The target was a barstar (barnase inhibitor) domain-containing protein from Burkholderiales; barstar itself is the well-known protein inhibitor of the ribonuclease barnase. The chemical problem is a mixed surface. Two kinds of ground lie side by side: a helical face with greasy side chains set among arginines, and a strand edge running into a loop, where backbone groups are open to hydrogen bonding. A binder had to bury oil without stranding charge. The binder was a nanobody, a single antibody domain that reaches its target mainly through three loops, CDR1, CDR2 and CDR3.

Nothing here was tested at the bench: the structures were computed, and each effect was called from a structure prediction model's own score for the interface.

Target sequence: MLMETRKSVLDVSGATSPLYVRQAVARFLGLSLDRELTWEFLRESLVAGSEPSLPVKVTVIGLPRLAALYRDEGCELSAWLRGLEKRHPGISIQVSLHD

Starting nanobody: QVQLQESGGGLVQAGGSLRLSCAASERNLDDYVIGWFRQGPGKEREFAAAIHWLLDISYYADSVKGRFTISRDNDKNTVYLQMNSLKPDDTAVYYCAAINSRDARLFPSGSKIDYWGQGTQVTVSS

A model of the two together, with the target as the first chain:
Amino acid sequence: MLMETRKSVLDVSGATSPLYVRQAVARFLGLSLDRELTWEFLRESLVAGSEPSLPVKVTVIGLPRLAALYRDEGCELSAWLRGLEKRHPGISIQVSLHD
Amino acid sequence: QVQLQESGGGLVQAGGSLRLSCAASERNLDDYVIGWFRQGPGKEREFAAAIHWLLDISYYADSVKGRFTISRDNDKNTVYLQMNSLKPDDTAVYYCAAINSRDARLFPSGSKIDYWGQGTQVTVSS
């Protein structure tokens, strides 16, 4: 079977608030923004999903700068990304040093 | 002020391994990206590897990916570069470098590095 790698970008380089980051993650997951977005909710969203049928490569942009400006939010996003890789072994995370 | 001191350089045969250490004087490194550049004979200094201290996220140049592993020890305020499957082309002076994580995007270019170590020689013989 021929394998194709899907690529996605999670861009938080424009973050002006902690809420911006949680909204970016929710949009990345295809979740509705019409509810309160907490890191607890976003972590729970990882457990409910189906396994991808193809490998996924996720590029994360802006995380080092985010952690410098919004320390707790940077740490939460980093932990969330580790959870994503653990829950979905077919997903590969690349955190960029670039904006 | 952060002072960086490298150790662990030396002479090794191709295919061998070495571990470099970079001890940092600063007690709170959470705001730093710390890593390694190298400069081979007649070559420009180039990025090798970096780690974001707080996030524990590692970055590698393509030329070393899969062979080198960067890590940190929180208790010793030290960054390690484990270098496996060494090649003669890895011969270089290796410099520890640190930059504020707000400027992390500049790390690979070497511009605006806040602190440099003095360097340690790694020589890989055939």
């Amino acid at each position: 079977m021929l394998m194709e790698t899907r690529k996605s970008v999670l861009d938080v380089s424009g973050a002006t608030s902690p809420l911006y980051v949680r909204q970016a993650v929710a949009r990345f997951l295809g979740l509705s923004l019409d509810r309160e977005l907490t890191w607890e909710f976003l972590r729970e969203s990882l457990v409910a999903g189906s396994e991808p049928s193809l490998p996924v490569k996720v590029t994360v942009i802006g995380l080092p700068r985010l952690a410098a400006l919004y320390r707790d939010e940077g740490c939460e996003l980093s932990a969330w990304l580790r959870g994503l890789e653990k829950r979905h072994p077919g997903i590969s995370i690349q955190v960029s040093l670039h904006d | 002020q952060v002072q960086l001191q490298e150790s662990g350089g030396g002479l090794v045969q191709a295919g061998g391994s070495l571990r470099l250490s970079c001890a940092a004087s600063e007690r709170n490194l959470d705001d730093y990206v710390i890593g390694w550049f190298r400069q081979g004979p007649g070559k420009e200094r180039e990025f090798a590897a970096a780690i974001h201290w707080l996030l524990d996220i590692s970055y590698y140049a393509d030329s070393v990916k899969g062979r080198f592993t960067i890590s940190r020890d929180n208790d010793k305020n030290t960054v390690y570069l484990q270098m496996n499957s060494l090649k003669p082309d890895d011969t270089a002076v290796y410099y520890c470098a640190a930059i504020n994580s707000r400027d992390a995007r500049l790390f690979p270019s070497g511009s605006k590095i806040d602190y440099w170590g003095q360097g340690t020689q790694v020589t890989v013989s055939s």

Residues are numbered sequentially along each chain, not by an antibody scheme.

In the starting model, the binder's Asp30 (CDR1) formed a salt bridge with target Arg71. From CDR2, Leu54 and Leu55 lay on the helices, near Arg71, Leu63, Ala67 and Cys75, while Ile57 and Tyr59 reached Val95 on the strand. CDR3 covered the loop from Leu97 to Asp99. Each trial changed one binder residue in the best design so far, called the parent.

## Trial 1: S101T

Computed for S101T, in CDR3: tighter binding to the target, by a plain margin, so it became the parent. Ser101 had made only slight contact with target Pro64, Arg65 and Ala68. Thr101 packed against Pro64, and its side chain hydrogen-bonded to that residue's backbone. The extra methyl group probably helped fill the space, although Ala104 and Arg105 each lost a contact elsewhere in the loop.

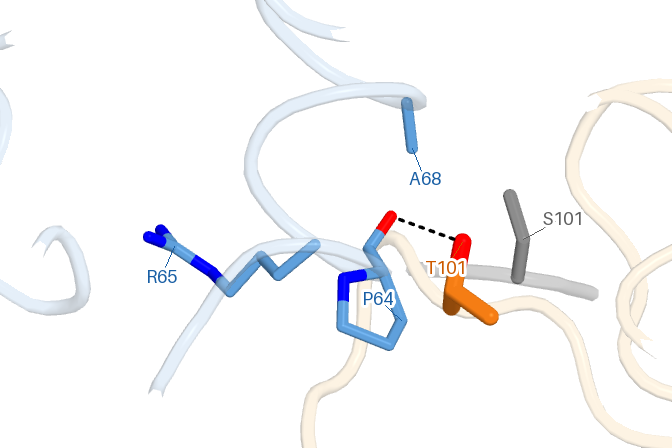
S101T, with the old side chain in gray, the new one in orange and target residues Pro64, Arg65 and Ala68 in blue. These views use one predicted model apiece and draw its polar contacts as dashes; only those that persist from model to model count as bonds in the text.

## Trial 2: Y59W

The Y59W form of the binder, changed in CDR2, was predicted to grip the target much more tightly, and it became the parent. Tyr59 had packed on target Leu97 alone. Trp59 covered Pro64, Val95 and Leu97, and its side chain hydrogen-bonded to the backbone of Val95. A larger aromatic surface that still carries a polar N–H plausibly suited this junction of greasy side chains and open backbone.

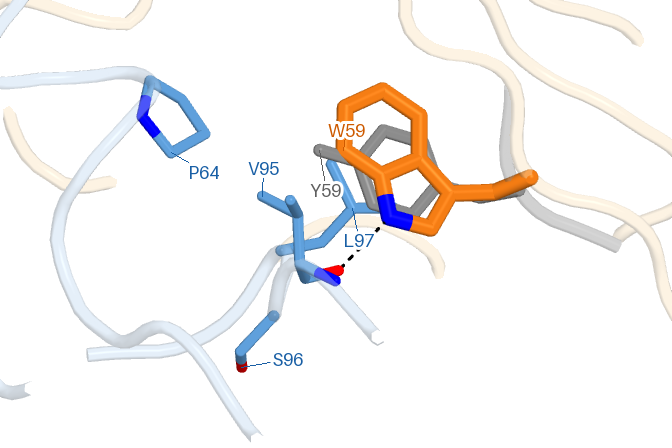
Y59W beside target residues Pro64, Val95, Ser96 and Leu97.

## Trial 3: L55W

The way I see it, L55W was a large predicted loss for binding, and the parent stayed. Leu55, in the middle of CDR2, had packed on target Leu63, Ala67 and Cys75, and its backbone had hydrogen-bonded to Arg82. With Trp55 the model could not settle on a trustworthy arrangement, so there were no new contacts to read. The likeliest reason is size: tryptophan may be too big for the space leucine filled.

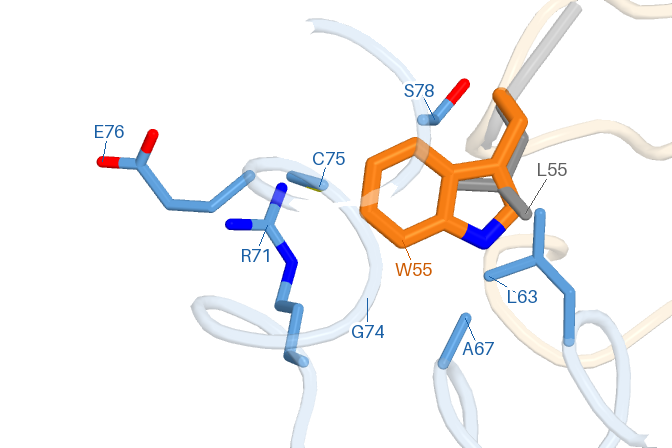
L55W, with the variant laid onto the parent's pose, near target residues Leu63, Ala67, Arg71 and Cys75.

## Trial 4: R102I

Looking at R102I, in CDR3, the predicted binding verdict was neutral, and the parent stayed. Arg102 had hydrogen-bonded through its backbone to target Arg65 and through its side chain to the backbone of Ala68, while packing on Ala68 and Leu69. Ile102 kept the packing and the backbone bond but lost the side-chain bond, as isoleucine has no polar group to offer. That bond apparently counted for little in the prediction.

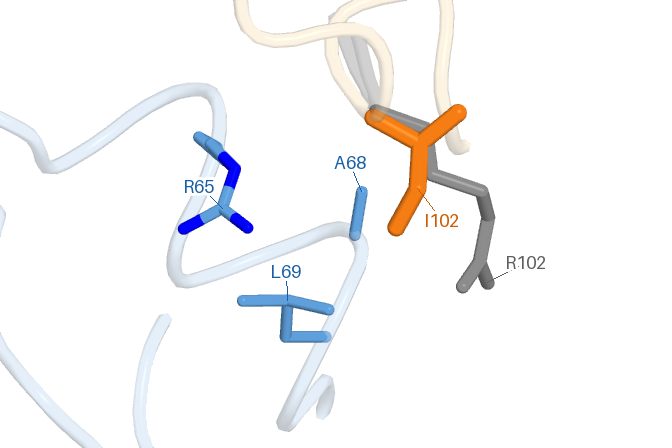
R102I beside target residues Arg65, Ala68 and Leu69.

## Trial 5: R105N

Swap in R105N and the binder ended up, by prediction, binding much like the parent, which was kept. Arg105, further along CDR3, had only grazed target Leu97 in this parent; the salt bridge to Asp99 seen in the starting model was no longer there. Asn105 made no lasting contact with the target. Little was there to lose, which fits the flat result.

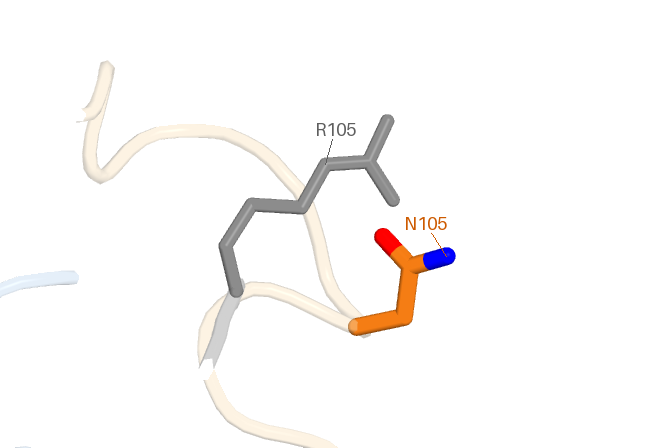
R105N, with the parent binder laid onto the new pose; no target residue lies close enough to be drawn.

## Trial 6: A104V

Computed for A104V, in CDR3: essentially unaltered binding to the target, so the parent stayed. Ala104 had packed on target Asp99, whereas Val104 made only a light touch on Arg65. Both side chains are small and nonpolar, and neither seems to have held much of the predicted interface.

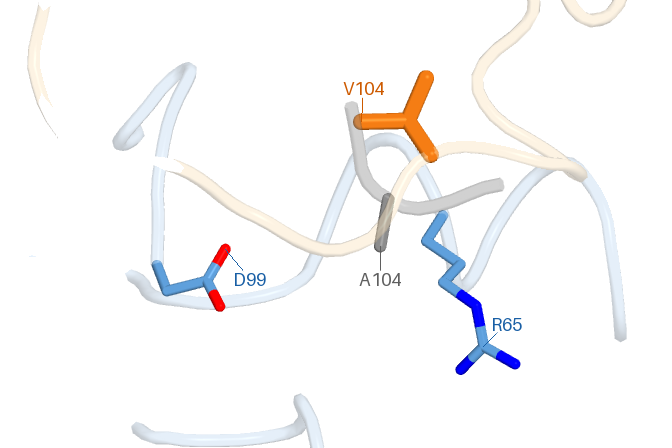
A104V beside target residues Arg65 and Asp99.

## Trial 7: R105V

The R105V form of the binder was predicted to grip the target about as tightly as the parent, which was not replaced. Where Arg105 had brushed Leu97, Val105 packed on it, and its backbone hydrogen-bonded to target Asp99. Against that, the binder's Leu106 gave up its packing on His98. The gains and the loss may have offset each other.

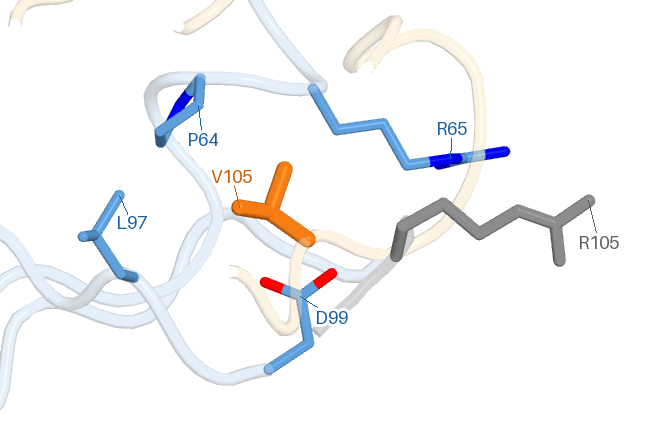
R105V beside target residues Pro64, Arg65, Leu97 and Asp99.

## Trial 8: L106I

The way I see it, L106I, also in CDR3, was a predicted non-event for binding, and the parent stayed. Leu106 had packed on target His98; Ile106 packed on the neighboring Leu97 instead. The two side chains are equally greasy and equal in size, so trading one loop contact for another plausibly changed little.

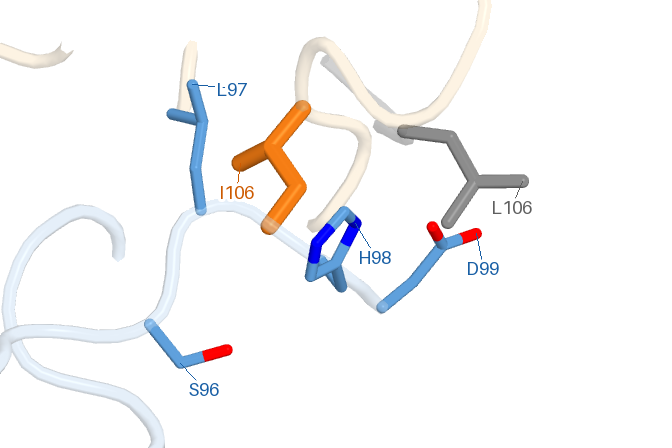
L106I beside target residues Ser96, Leu97, His98 and Asp99.

## Trial 9: H52F

Looking at H52F, near the start of CDR2, the predicted binding verdict was neutral, with no change of parent. His52 had packed on target Pro64. Phe52 kept that contact and added Leu63, as a greasier ring might. Around it, Leu55 gained Gly74, Ile57 gained Leu81 and Trp59 gained Gln94, but Asp31 lost Ala68, Leu54 lost Cys75 and Trp59 lost Pro64. The contacts were reshuffled with no clear net benefit.

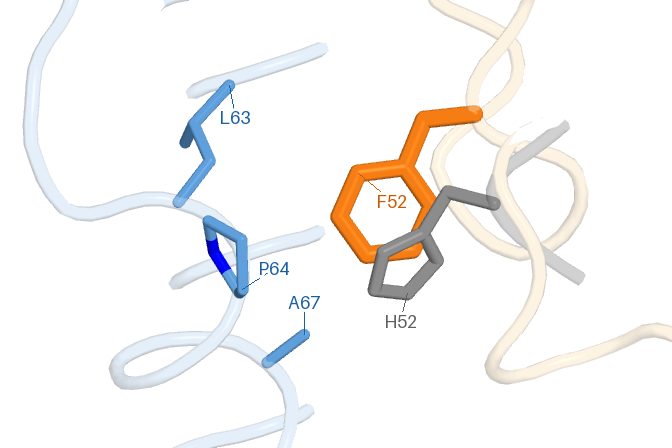
H52F beside target residues Leu63, Pro64 and Ala67.

## Trial 10: L54V

Swap in L54V and the binder ended up, by prediction, a far weaker binder, so the parent stayed. Leu54, in CDR2, had packed on target Arg71 and Cys75. Val54 faced the same two residues but scarcely made contact with them. Valine is shorter than leucine, and the missing reach probably left this part of the helical face poorly covered.

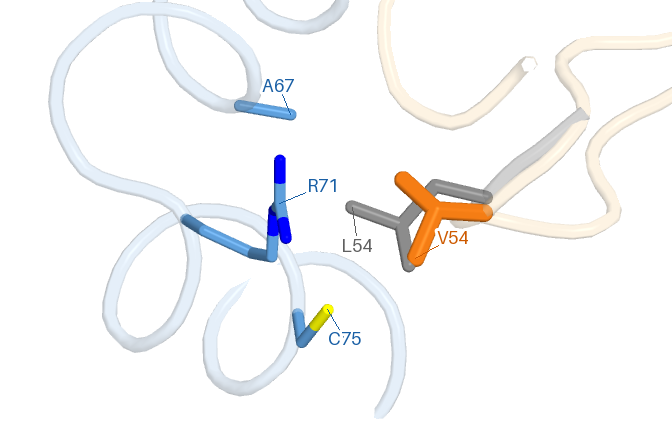
L54V beside target residues Ala67, Arg71 and Cys75.

## Trial 11: L55I

Computed for L55I: plainly weaker binding to the target, and the parent was kept. Leu55 had covered Leu63, Ala67 and Cys75, with a backbone hydrogen bond to Arg82. Ile55 kept Leu63 but exchanged the rest for packing on Ser78 and a backbone bond to that same residue. Greasiness was not the difference here; the branched shape of isoleucine probably fitted the spot less well.

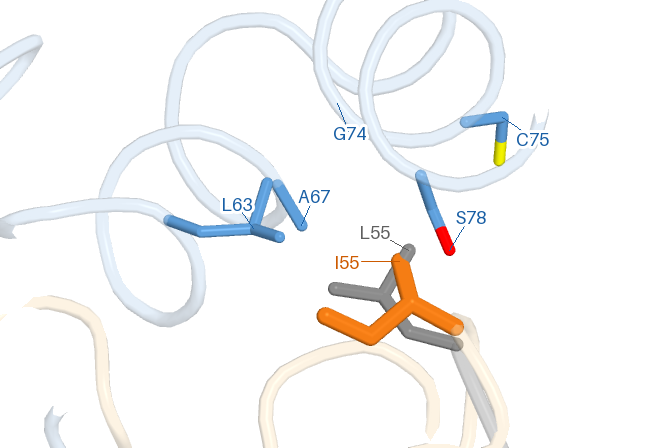
L55I beside target residues Leu63, Ala67, Gly74, Cys75 and Ser78.

## Trial 12: L55D

The L55D form of the binder was predicted to grip the target far less tightly, and the parent stayed. It put a charged side chain where Leu55 had packed on Leu63, Ala67 and Cys75. The model gave no dependable placement for Asp55, so its contacts cannot be described. Burying a negative charge against greasy neighbors is costly, which is the likely trouble.

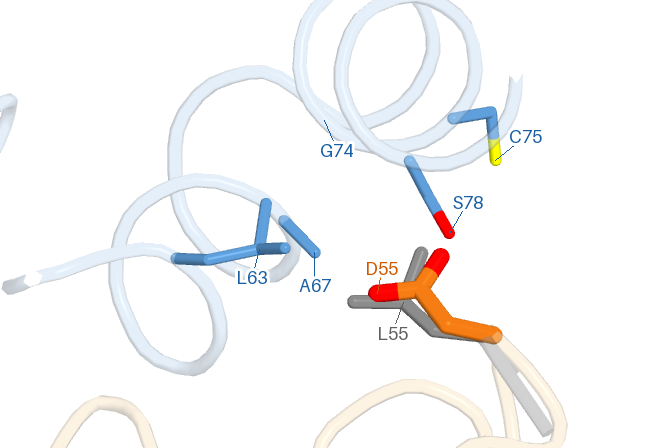
L55D, with the variant laid onto the parent's pose, near target residues Leu63, Ala67, Cys75 and Ser78.

## Trial 13: T101N

The way I see it, T101N was a plain predicted gain for binding, and it became the parent. Thr101 had packed on target Pro64 and hydrogen-bonded to its backbone; Asn101 packed on Ala68 instead. The side chain of the binder's His52 now hydrogen-bonded to the Pro64 backbone. Three contacts vanished: Asp31 with Ala68, Val33 with Leu97, and Trp59 with Val95. The new bond from His52 may have helped, but the contacts do not fully explain the gain.

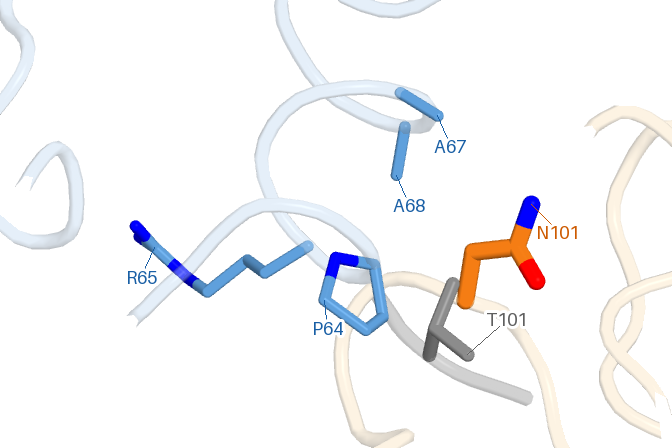
T101N beside target residues Pro64, Arg65, Ala67 and Ala68.

## Trial 14: L55D

Looking at L55D, now tried in the new parent, the predicted binding verdict was strongly unfavorable, and the parent stayed. Leu55 had held the same contacts as before, with Leu63, Ala67, Cys75 and Arg82, and Asp55 again found no reliable position. Asn101 did not rescue it, in keeping with a charge that does not suit this greasy spot.

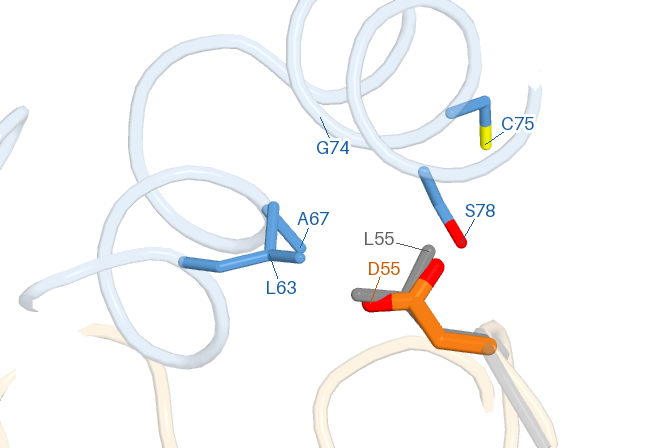
L55D in the parent carrying Asn101, with the variant laid onto the parent's pose, near target residues Leu63, Ala67, Cys75 and Ser78.

## Trial 15: R105K

Swap in R105K and the binder ended up, by prediction, a plainly weaker binder, so the parent was kept. In this parent Arg105 packed on target His98; Lys105 only skimmed Leu97 and His98. The positive charge was kept, so charge alone does not account for the drop. Arginine's broad, flat end group may have packed better on the histidine.

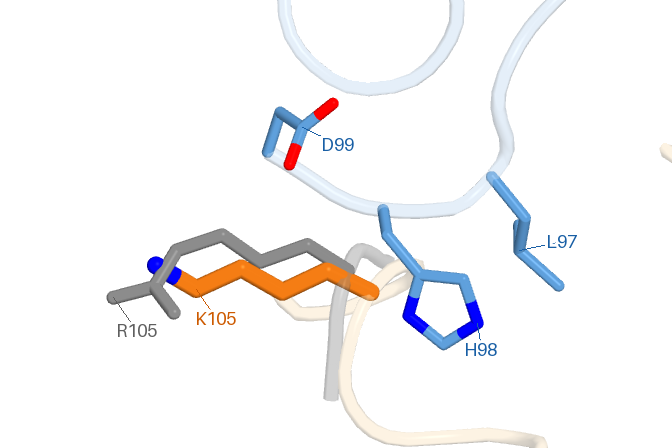
R105K beside target residues Leu97, His98 and Asp99.

## Trial 16: W59V

Computed for W59V: far weaker binding to the target, and the parent stayed. Trp59 had packed on Pro64, Ser96 and Leu97, with a side-chain hydrogen bond to the Val95 backbone. Val59 kept only Leu97, being much smaller and unable to make that bond. Nearby, His52 lost its bond to Pro64, Leu55 lost Cys75 and Asn101 lost Ala68, while new contacts from Leu55 to Ser78 and Ile57 to Leu63 did not make up for it.

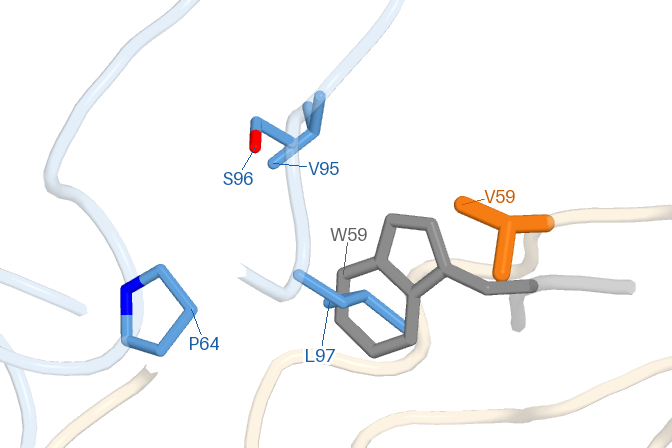
W59V beside target residues Pro64, Val95, Ser96 and Leu97.

## Trial 17: L54Q

The L54Q form of the binder was predicted to grip the target far less tightly, leaving the parent in place. Leu54 had packed on Arg71 and Cys75, and no confident contacts could be read for Gln54. Glutamine is about as long as leucine but polar, so reach alone was probably not enough here.

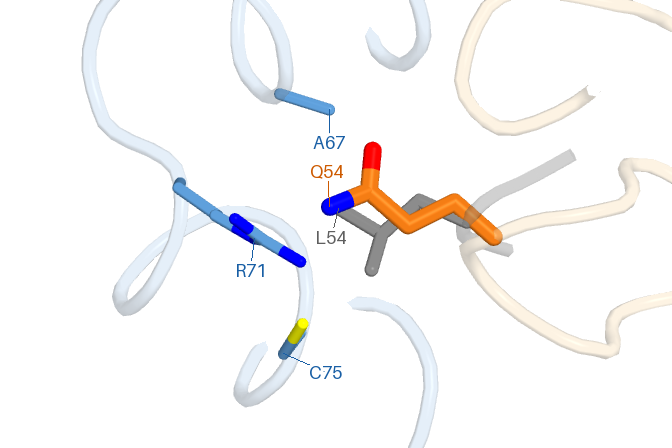
L54Q beside target residues Ala67, Arg71 and Cys75.

## Trial 18: L54T

The way I see it, L54T was a large predicted loss for binding, and the parent stayed. Thr54 replaced the same leucine contacts with Arg71 and Cys75, and the model again offered no pose to rely on. Threonine is both shorter and more polar than leucine, and either could have hurt.

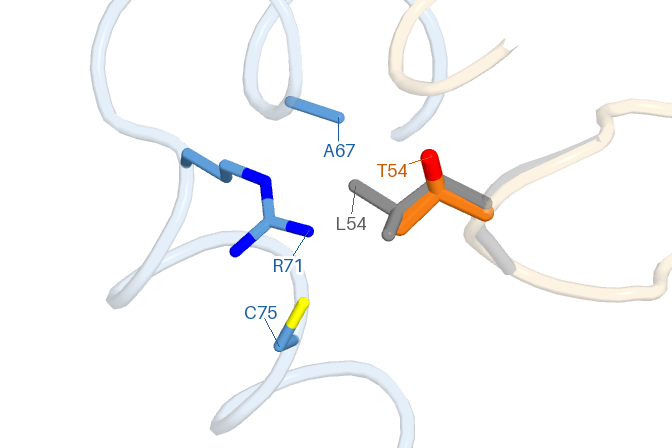
L54T, with the variant laid onto the parent's pose, near target residues Ala67, Arg71 and Cys75.

## Trial 19: A104Y

Looking at A104Y, the predicted binding verdict was strongly unfavorable, and the parent stayed. Ala104 had barely met target Pro64 and Leu97. Tyr104 packed on both and hydrogen-bonded to Asp99, yet His52 lost its packing and its bond at Pro64, and Asn101 lost Ala68. The bulky ring probably crowded its neighbors out, so its own contacts came at their expense.

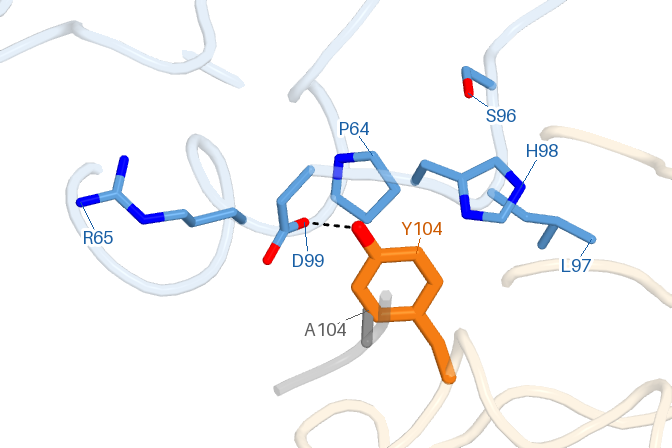
A104Y beside target residues Pro64, Leu97, His98 and Asp99.

## What this target wants from a binder

The best design was the parent left by T101N, which differs from the starting nanobody by Y59W and S101N. It was predicted to bind far better than the start.

Final nanobody: QVQLQESGGGLVQAGGSLRLSCAASERNLDDYVIGWFRQGPGKEREFAAAIHWLLDISWYADSVKGRFTISRDNDKNTVYLQMNSLKPDDTAVYYCAAINNRDARLFPSGSKIDYWGQGTQVTVSS

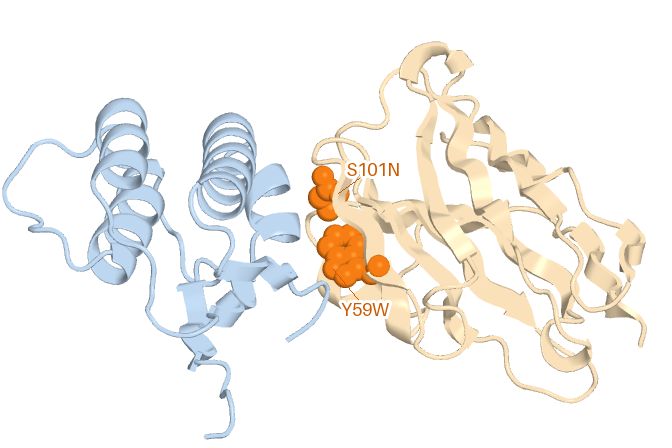
The whole final complex, with the target in pale blue, the binder in pale orange and the side chains that differ from the start as orange spheres.

The predictions favor a greasy CDR2 on the helical face. Position 54 wants leucine, against Arg71 and Cys75: shorter valine and threonine and polar glutamine all fared far worse. Position 55 also wants leucine, against Leu63, Ala67 and Cys75; isoleucine cost less than tryptophan or aspartate, but still cost. Position 59 wants a large aromatic that can also hydrogen-bond, with tryptophan ahead of tyrosine and valine far behind.

In CDR3, position 101 favored threonine over serine and then asparagine over threonine, though the reason for the second step is unclear. Position 104 should stay small: valine was tolerated, tyrosine was not. Position 105 is less certain. Asparagine and valine were neutral before Asn101 arrived, and lysine was worse after it, so arginine is the cautious choice. Positions 52, 102 and 106 each tolerated the one swap tried. The salt bridge from Asp30 to Arg71 persisted in the final model, but it was never tested by a swap.

What to avoid is charge or excess bulk at position 55, lost reach or added polarity at 54, and a large ring at 104. A new contact is worth having only if its neighbors keep theirs.